Client: The target is spermidine synthase from Actinomycetes: MPAGEVAGQWARIECVPDERGVLLLLDGVESSYLDALDAAHLEFEYMQQFAAVVDAVFPAGAGLRALHLGGGGCALARAWDATRPSSSQLVIEYDGVLAQQVRHWFALPRAPRLRIRHAEARAALAGNAGQWDVIVRDVFVGRQVPPHLRTSQFYALVRARLAAGGVFLANLADGPPLSEARREVATAFSQLPDLALISFPAVFSQRRFSNLVLASAPGVDWATTDLARRLTRLPLPATFLSGTKLAEFAAGHAPFMDPPSPTGQPAA

The starting nanobody, numbered sequentially along its chain, is: EVQLVESGGGLVQPGRSLTLSCAASGFTFLSAVMGWYRQAPGKQRELVAAILDERTLYADSVKGRFTISRDNAKNSIYLQMNSLRPEDTALYYCAAESLPISREYWGQGTQVTVSS

This is the structural model for those sequences.
Amino acid sequence: MPAGEVAGQWARIECVPDERGVLLLLDGVESSYLDALDAAHLEFEYMQQFAAVVDAVFPAGAGLRALHLGGGGCALARAWDATRPSSSQLVIEYDGVLAQQVRHWFALPRAPRLRIRHAEARAALAGNAGQWDVIVRDVFVGRQVPPHLRTSQFYALVRARLAAGGVFLANLADGPPLSEARREVATAFSQLPDLALISFPAVFSQRRFSNLVLASAPGVDWATTDLARRLTRLPLPATFLSGTKLAEFAAGHAPFMDPPSPTGQPAA
Amino acid sequence: EVQLVESGGGLVQPGRSLTLSCAASGFTFLSAVMGWYRQAPGKQRELVAAILDERTLYADSVKGRFTISRDNAKNSIYLQMNSLRPEDTALYYCAAESLPISREYWGQGTQVTVSS
Repeated sequence: MPAGEVAGQWARIECVPDERGVLLLLDGVESSYLDALDAAHLEFEYMQQFAAVVDAVFPAGAGLRALHLGGGGCALARAWDATRPSSSQLVIEYDGVLAQQVRHWFALPRAPRLRIRHAEARAALAGNAGQWDVIVRDVFVGRQVPPHLRTSQFYALVRARLAAGGVFLANLADGPPLSEARREVATAFSQLPDLALISFPAVFSQRRFSNLVLASAPGVDWATTDLARRLTRLPLPATFLSGTKLAEFAAGHAPFMDPPSPTGQPAA
Repeated sequence: EVQLVESGGGLVQPGRSLTLSCAASGFTFLSAVMGWYRQAPGKQRELVAAILDERTLYADSVKGRFTISRDNAKNSIYLQMNSLRPEDTALYYCAAESLPISREYWGQGTQVTVSS
């Protein structure tokens, strides 16, 4: 079992083994867990919710071309490689030390099945002309999504890079009164169809701080999928908002926008 | 190793005040949701108060009487309990939940007994 500590470009990176796997910490915050006995195991609840969405949209075992913006421990990419073995995973990691160190510490699938690229997430998304079956945003600075990764213009790039039938997934963190989540949902509505927002009932009733998962899948009516059953069967059961309830959740909130360009022209 | 150590419990008369403390170590205190829970005999554990940054949550039964606060320099949270009632009698637990994960950590508890 690997153990150690290195100075990253942006955080102190620590790898801590337990009896079953390895916990990755960034500045002392749990960021990923890799189960040494089961590559498909996802310890973190929001990653379990990501997998539930993908499993509700795509046939079991279907290969997926997945782009991961962040999630630098590669736990989700590793799990999808294991459960969907004809897939390809590309992980974009902003910390170049972390991008190299994860292969030293963890038994990850080799290229081309799982590739790790040191790059800034939005630049990598903009520069990649490919069409992705799944795009995941799992990027934070502290407890906030970087502002340039949650604007209407960012969501337009996501739309342009999704394959037909593709799914977008994002990790959010919020608490009462859920203003950030409401505004990000409003922003996503400006560019992406068929949204769902997943979290715990206590979060929606404003009795808990936690993560929320935002999903978009064109042509999917979430109420008719088995997503609800999949979420209620998770170790910590979750629920979702979609349709009219999600529109009401976001009502009255203006989208996040890129700053105006230096020439005074609005960003597209 | 994550450790949460409560202190400040005791026997108090109704209408009086008590302050609970919880010292935290072994995780990034600034990124954690910190909270107080309580469990009375024969009842389920219930949330009393939680704090993340400047944002607070309170159970309806304690609003206006209890105040949660944090001291980041000491990696500690506090629960100021005013106007105590016999129904506040319980074992009080400090709890932490790290974001972005929901892994929960618990202290051993400190007993508060409110009786005349």

Where do they meet?

Consultant: The binder's CDR3 loop lies against an acidic target patch, with Glu30, Glu43 and Glu45 around Phe44. CDR1 and CDR2 meet target Arg143 and Phe209. The structures are all computed, so every effect on binding is a prediction, not a measurement.

Client: Does p.Arg103Trp raise, lower or preserve binding?

Consultant: It preserves predicted binding. This CDR3 residue trades a salt bridge with target Glu43 for packing against Leu23, Glu43 and Phe44, apparently an even exchange. The start remains the running best.

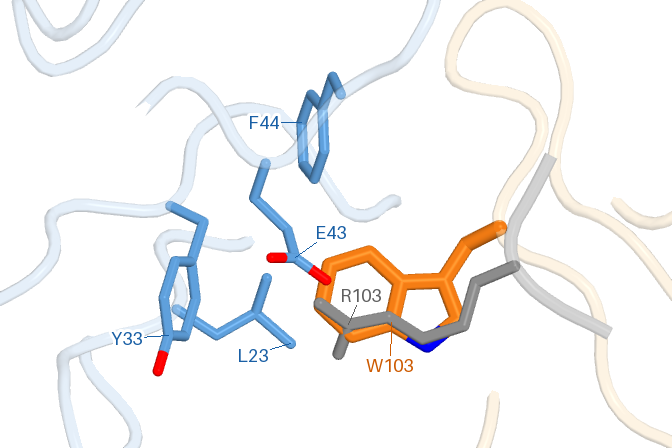
The change p.Arg103Trp near target Leu23, Glu43 and Phe44, with the old side chain gray, the new one orange and target residues blue. These views use one predicted model apiece and draw its polar contacts as dashes; the description keeps to bonds found in a majority of the models.

Client: Does p.Val33Tyr + p.Arg55Leu reduce the binder's hold?

Consultant: Yes, the modelled hold is reduced, so neither stays. Binder Val33 in CDR1 and Arg55 in CDR2 originally touch target Phe209, and the arginine pairs with target Asp174. The variant cannot be placed reliably, leaving the cause open.

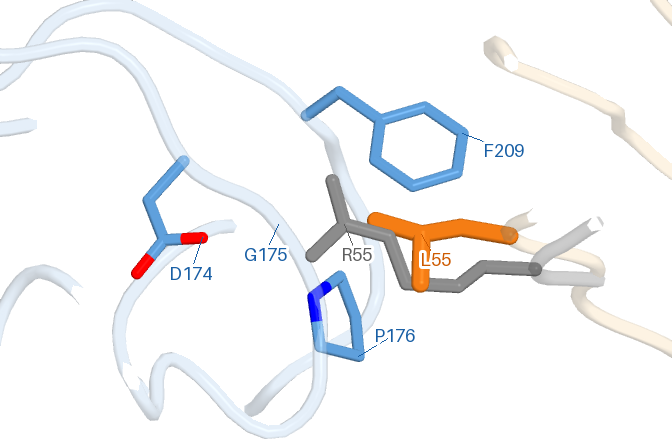
The change p.Arg55Leu, with target Asp174 and Phe209.

Client: Imagine only p.Val33Tyr differs from the running best. How does affinity compare?

Consultant: Predicted affinity is far lower, and the change is dropped. Again no dependable pose emerges, but tyrosine may be too bulky for the space valine fills beside target Phe209.

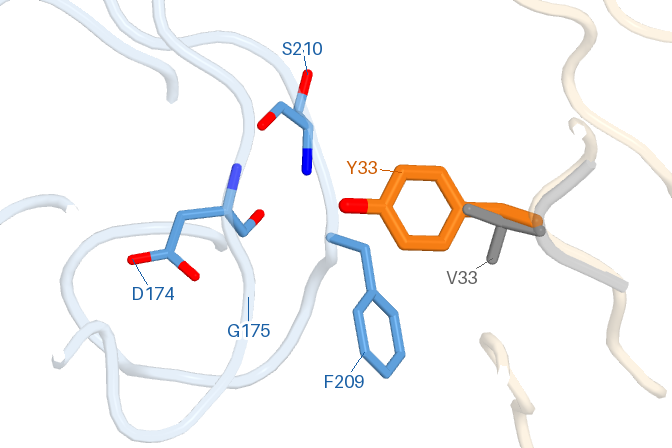
The p.Val33Tyr variant laid onto the earlier pose, near target Asp174, Phe209 and Ser210.

Client: What does p.Asp53Gln do to binding?

Consultant: Computed binding is preserved. In CDR2, a salt bridge to target Arg143 becomes a hydrogen bond plus packing, so a neutral polar partner seems adequate. The running best keeps Asp53.

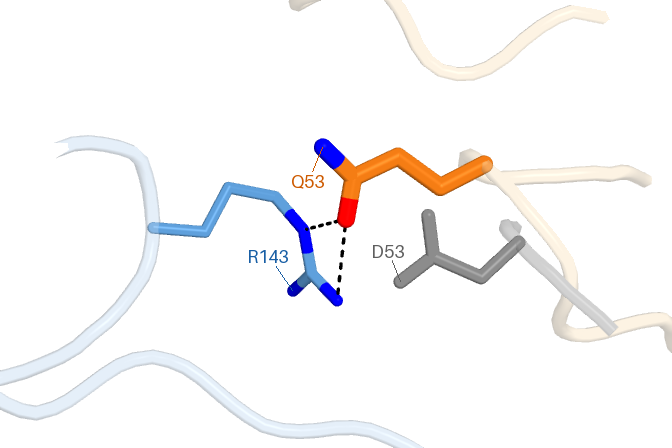
The change p.Asp53Gln beside target Arg143.

Client: Does p.Ile101Arg loosen the hold?

Consultant: No, the predicted hold becomes firmer. Isoleucine at this CDR3 position rests against target Glu30 and Phe44. Arginine still packs against Phe44 and forms salt bridges with target Asp18, Glu30 and Glu43, so matching the patch's charge probably explains the gain. The pose shifts, and binder Pro100 gains a backbone hydrogen bond with target Glu45. Arg101 is carried forward.

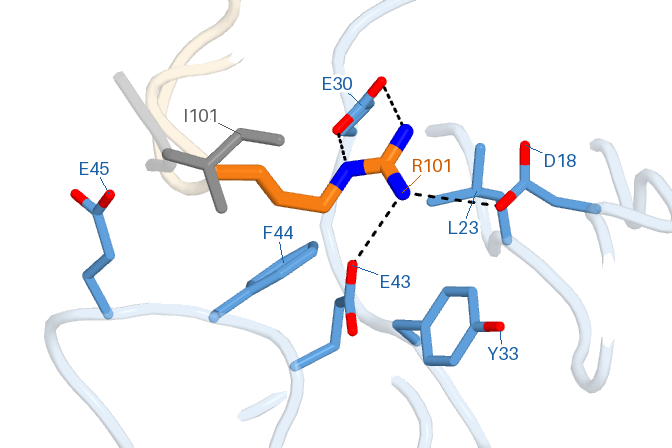
The change p.Ile101Arg near target Asp18, Glu30 and Glu43, with the old binder laid onto the new pose.

Client: How would affinity compare with p.Arg101Trp + p.Arg103Tyr?

Consultant: It is expected to be lower. Binder Trp101 lies against target Leu23, Tyr33, Glu43 and Phe44, while binder Tyr103 finds no lasting partner. Both arginines' salt bridges vanish, and aromatic packing seemingly cannot repay that. The arginines stay.

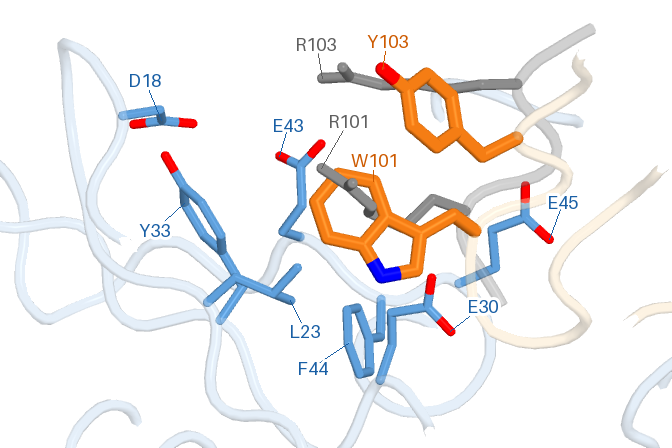
The changes p.Arg101Trp + p.Arg103Tyr, with target Leu23, Tyr33, Glu43 and Phe44.

Client: Does p.Ser31Glu move binding up, down or neither?

Consultant: Down, by prediction. Serine in CDR1 hydrogen-bonds to the backbone of target Glu30, whereas glutamate pairs with target Arg143. The pose shifts, breaking the links from binder Arg55 to target Asp174 and from binder Pro100 to target Glu45. The new salt bridge may cost more than it brings, and serine is retained.

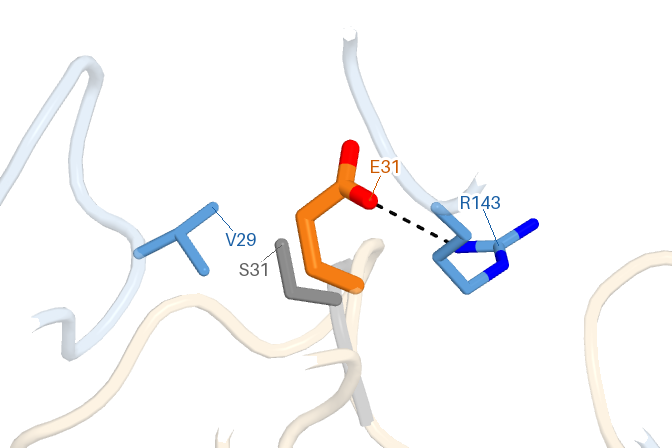
The change p.Ser31Glu near target Val29 and Arg143, with the old binder laid onto the new pose.

Client: Is the hold weaker with p.Thr28Asp + p.Arg101Tyr?

Consultant: Yes, the modelled hold is weaker, and both are set aside. In a shifted pose, CDR1 residue 28 leaves target Glu30 for Gly28 and Val29. Binder Tyr101 reaches target Phe44, Tyr46 and Phe140 but makes no salt bridges. Lost charge is a plausible cause, though this round cannot separate the changes.

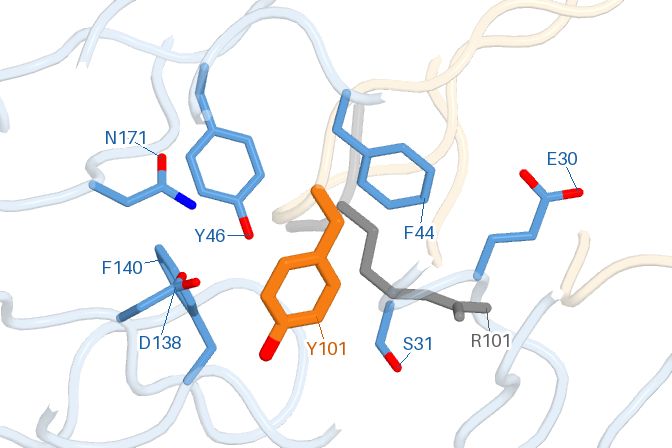
The change p.Arg101Tyr near target Phe44, Tyr46 and Phe140, with the old binder laid onto the new pose.

Client: Picture the running best with p.Val33Ile + p.Leu99Phe. Where does its affinity stand?

Consultant: Predicted affinity is higher, and both are carried forward. Binder Ile33 touches target Phe209, as valine does. In CDR3, Leu99 only grazes the target, while Phe99 settles against its Phe209, Ser210 and Asn211. The ring may fill that surface better, but either change could contribute.

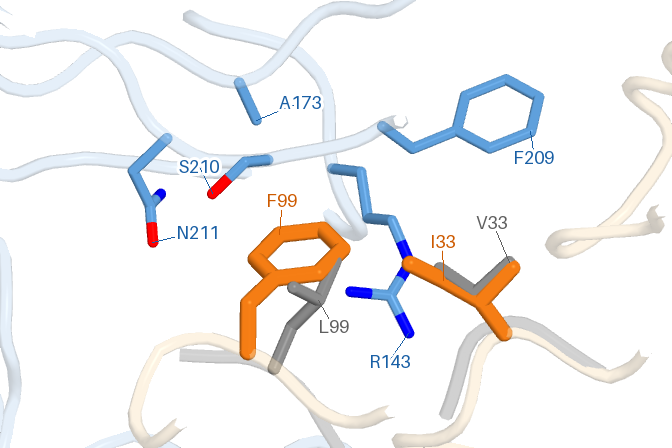
The changes p.Val33Ile + p.Leu99Phe, with target Phe209, Ser210 and Asn211.

Client: Does p.Ser102Gly raise, lower or preserve binding?

Consultant: It preserves computed binding. This CDR3 serine hydrogen-bonds to target Glu45, which glycine hardly reaches, so those bonds appear dispensable. The running best is unchanged.

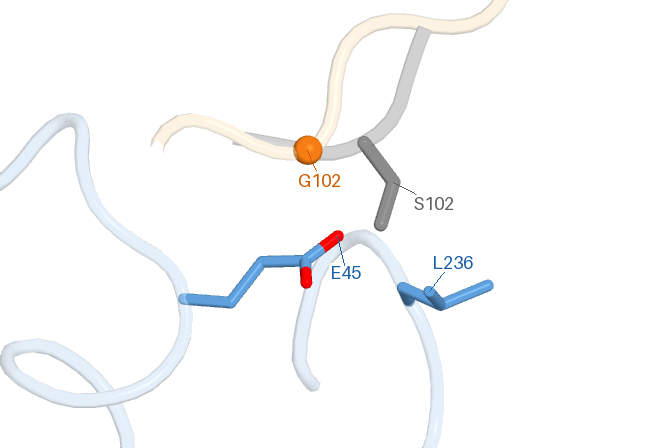
The change p.Ser102Gly, with target Glu45 and Leu236.

Client: Does p.Ser31Val + p.Arg101Ile reduce the hold?

Consultant: Yes, the predicted hold falls sharply, so neither is kept. Binder Val31 loses serine's hydrogen bonds to the target backbone at Gly28 and Glu30. Binder Ile101 still touches target Glu30 and Phe44 but forfeits the salt bridges. Removing polar anchors from both loops probably hurts, in unknown shares.

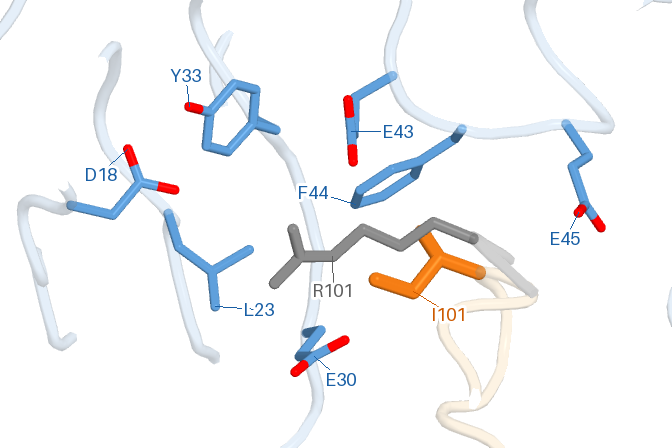
The change p.Arg101Ile, with target Asp18, Glu30, Glu43 and Phe44.

Client: Suppose the difference is p.Leu30Ser + p.Phe99Ile. How does affinity compare?

Consultant: Expected affinity is comparable, and the running best stands. In CDR1, Ser30 gives up leucine's contacts with target Gly28 and Arg143, while binder Ile99 merely brushes target Arg143, Ser210 and Asn211. New hydrogen bonds, from binder Ser31 to target Arg143 and binder Ser98 to target Glu30, may compensate.

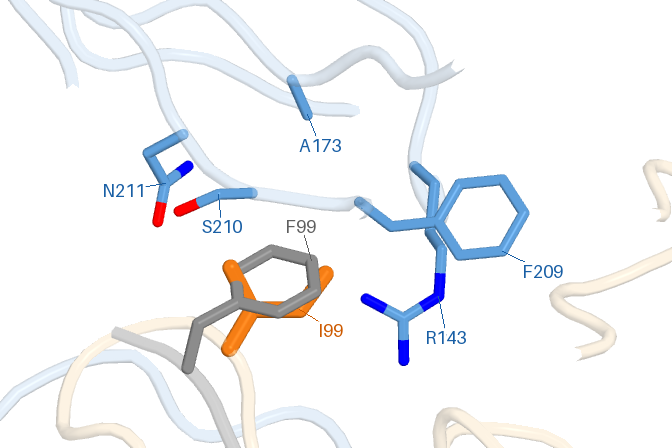
The change p.Phe99Ile, with target Arg143, Ser210 and Asn211.

Client: What happens to binding with p.Phe99Met?

Consultant: Modelled binding is preserved. Of the ring's target partners, methionine keeps only Ser210, which suggests an aromatic side chain is optional here. Phe99 stays in the binder.

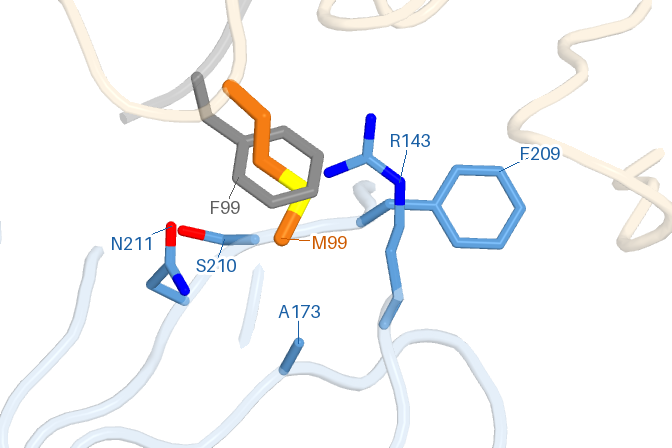
The change p.Phe99Met, with target Phe209, Ser210 and Asn211.

Client: Does p.Ile33Thr weaken the hold?

Consultant: No, the predicted hold is firmer, and threonine is adopted. Both side chains touch target Phe209, so that contact alone does not explain it. Elsewhere, binder Ser98 gains a backbone hydrogen bond to target Arg208, and binder Asp53 adds packing against target Arg143, though binder Leu57 leaves target Phe209. Perhaps the smaller residue lets the loops settle.

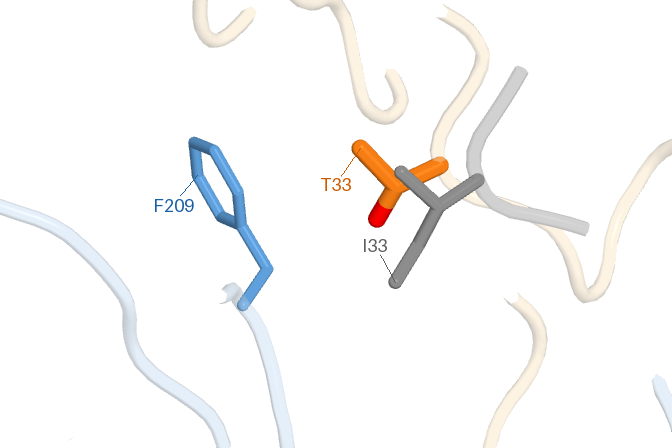
The change p.Ile33Thr beside target Phe209.

Client: Which design ranks best overall?

Consultant: The one with p.Val33Thr + p.Leu99Phe + p.Ile101Arg, predicted to bind far better than the start, with a confidently modelled interface: EVQLVESGGGLVQPGRSLTLSCAASGFTFLSATMGWYRQAPGKQRELVAAILDERTLYADSVKGRFTISRDNAKNSIYLQMNSLRPEDTALYYCAAESFPRSREYWGQGTQVTVSS

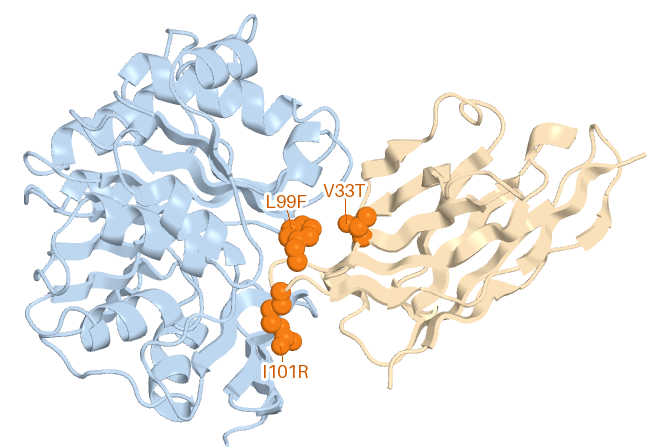
The whole final complex, target pale blue and binder pale orange, with side chains that differ from the start as orange spheres.

Client: What does this target want from a binder?

Consultant: The predictions most clearly favor arginine at binder position 101, facing target Asp18, Glu30 and Glu43. Beside target Phe209 they favor a compact residue at binder position 33, with threonine ahead of isoleucine, and a hydrophobic one at 99, whether phenylalanine or methionine.

Around these, binder Ser31 and Pro100 hydrogen-bond to the target backbone, while binder Asp53, Arg55 and Glu97 pair with target Arg143, Asp174 and Arg208, respectively. Binder positions 53, 102 and 103 tolerate the single changes tried.

The predictions argue against tyrosine at binder position 33 and glutamate at 31. They also disfavor giving up Arg101: every variant that does so ranks lower, although each carries a second change.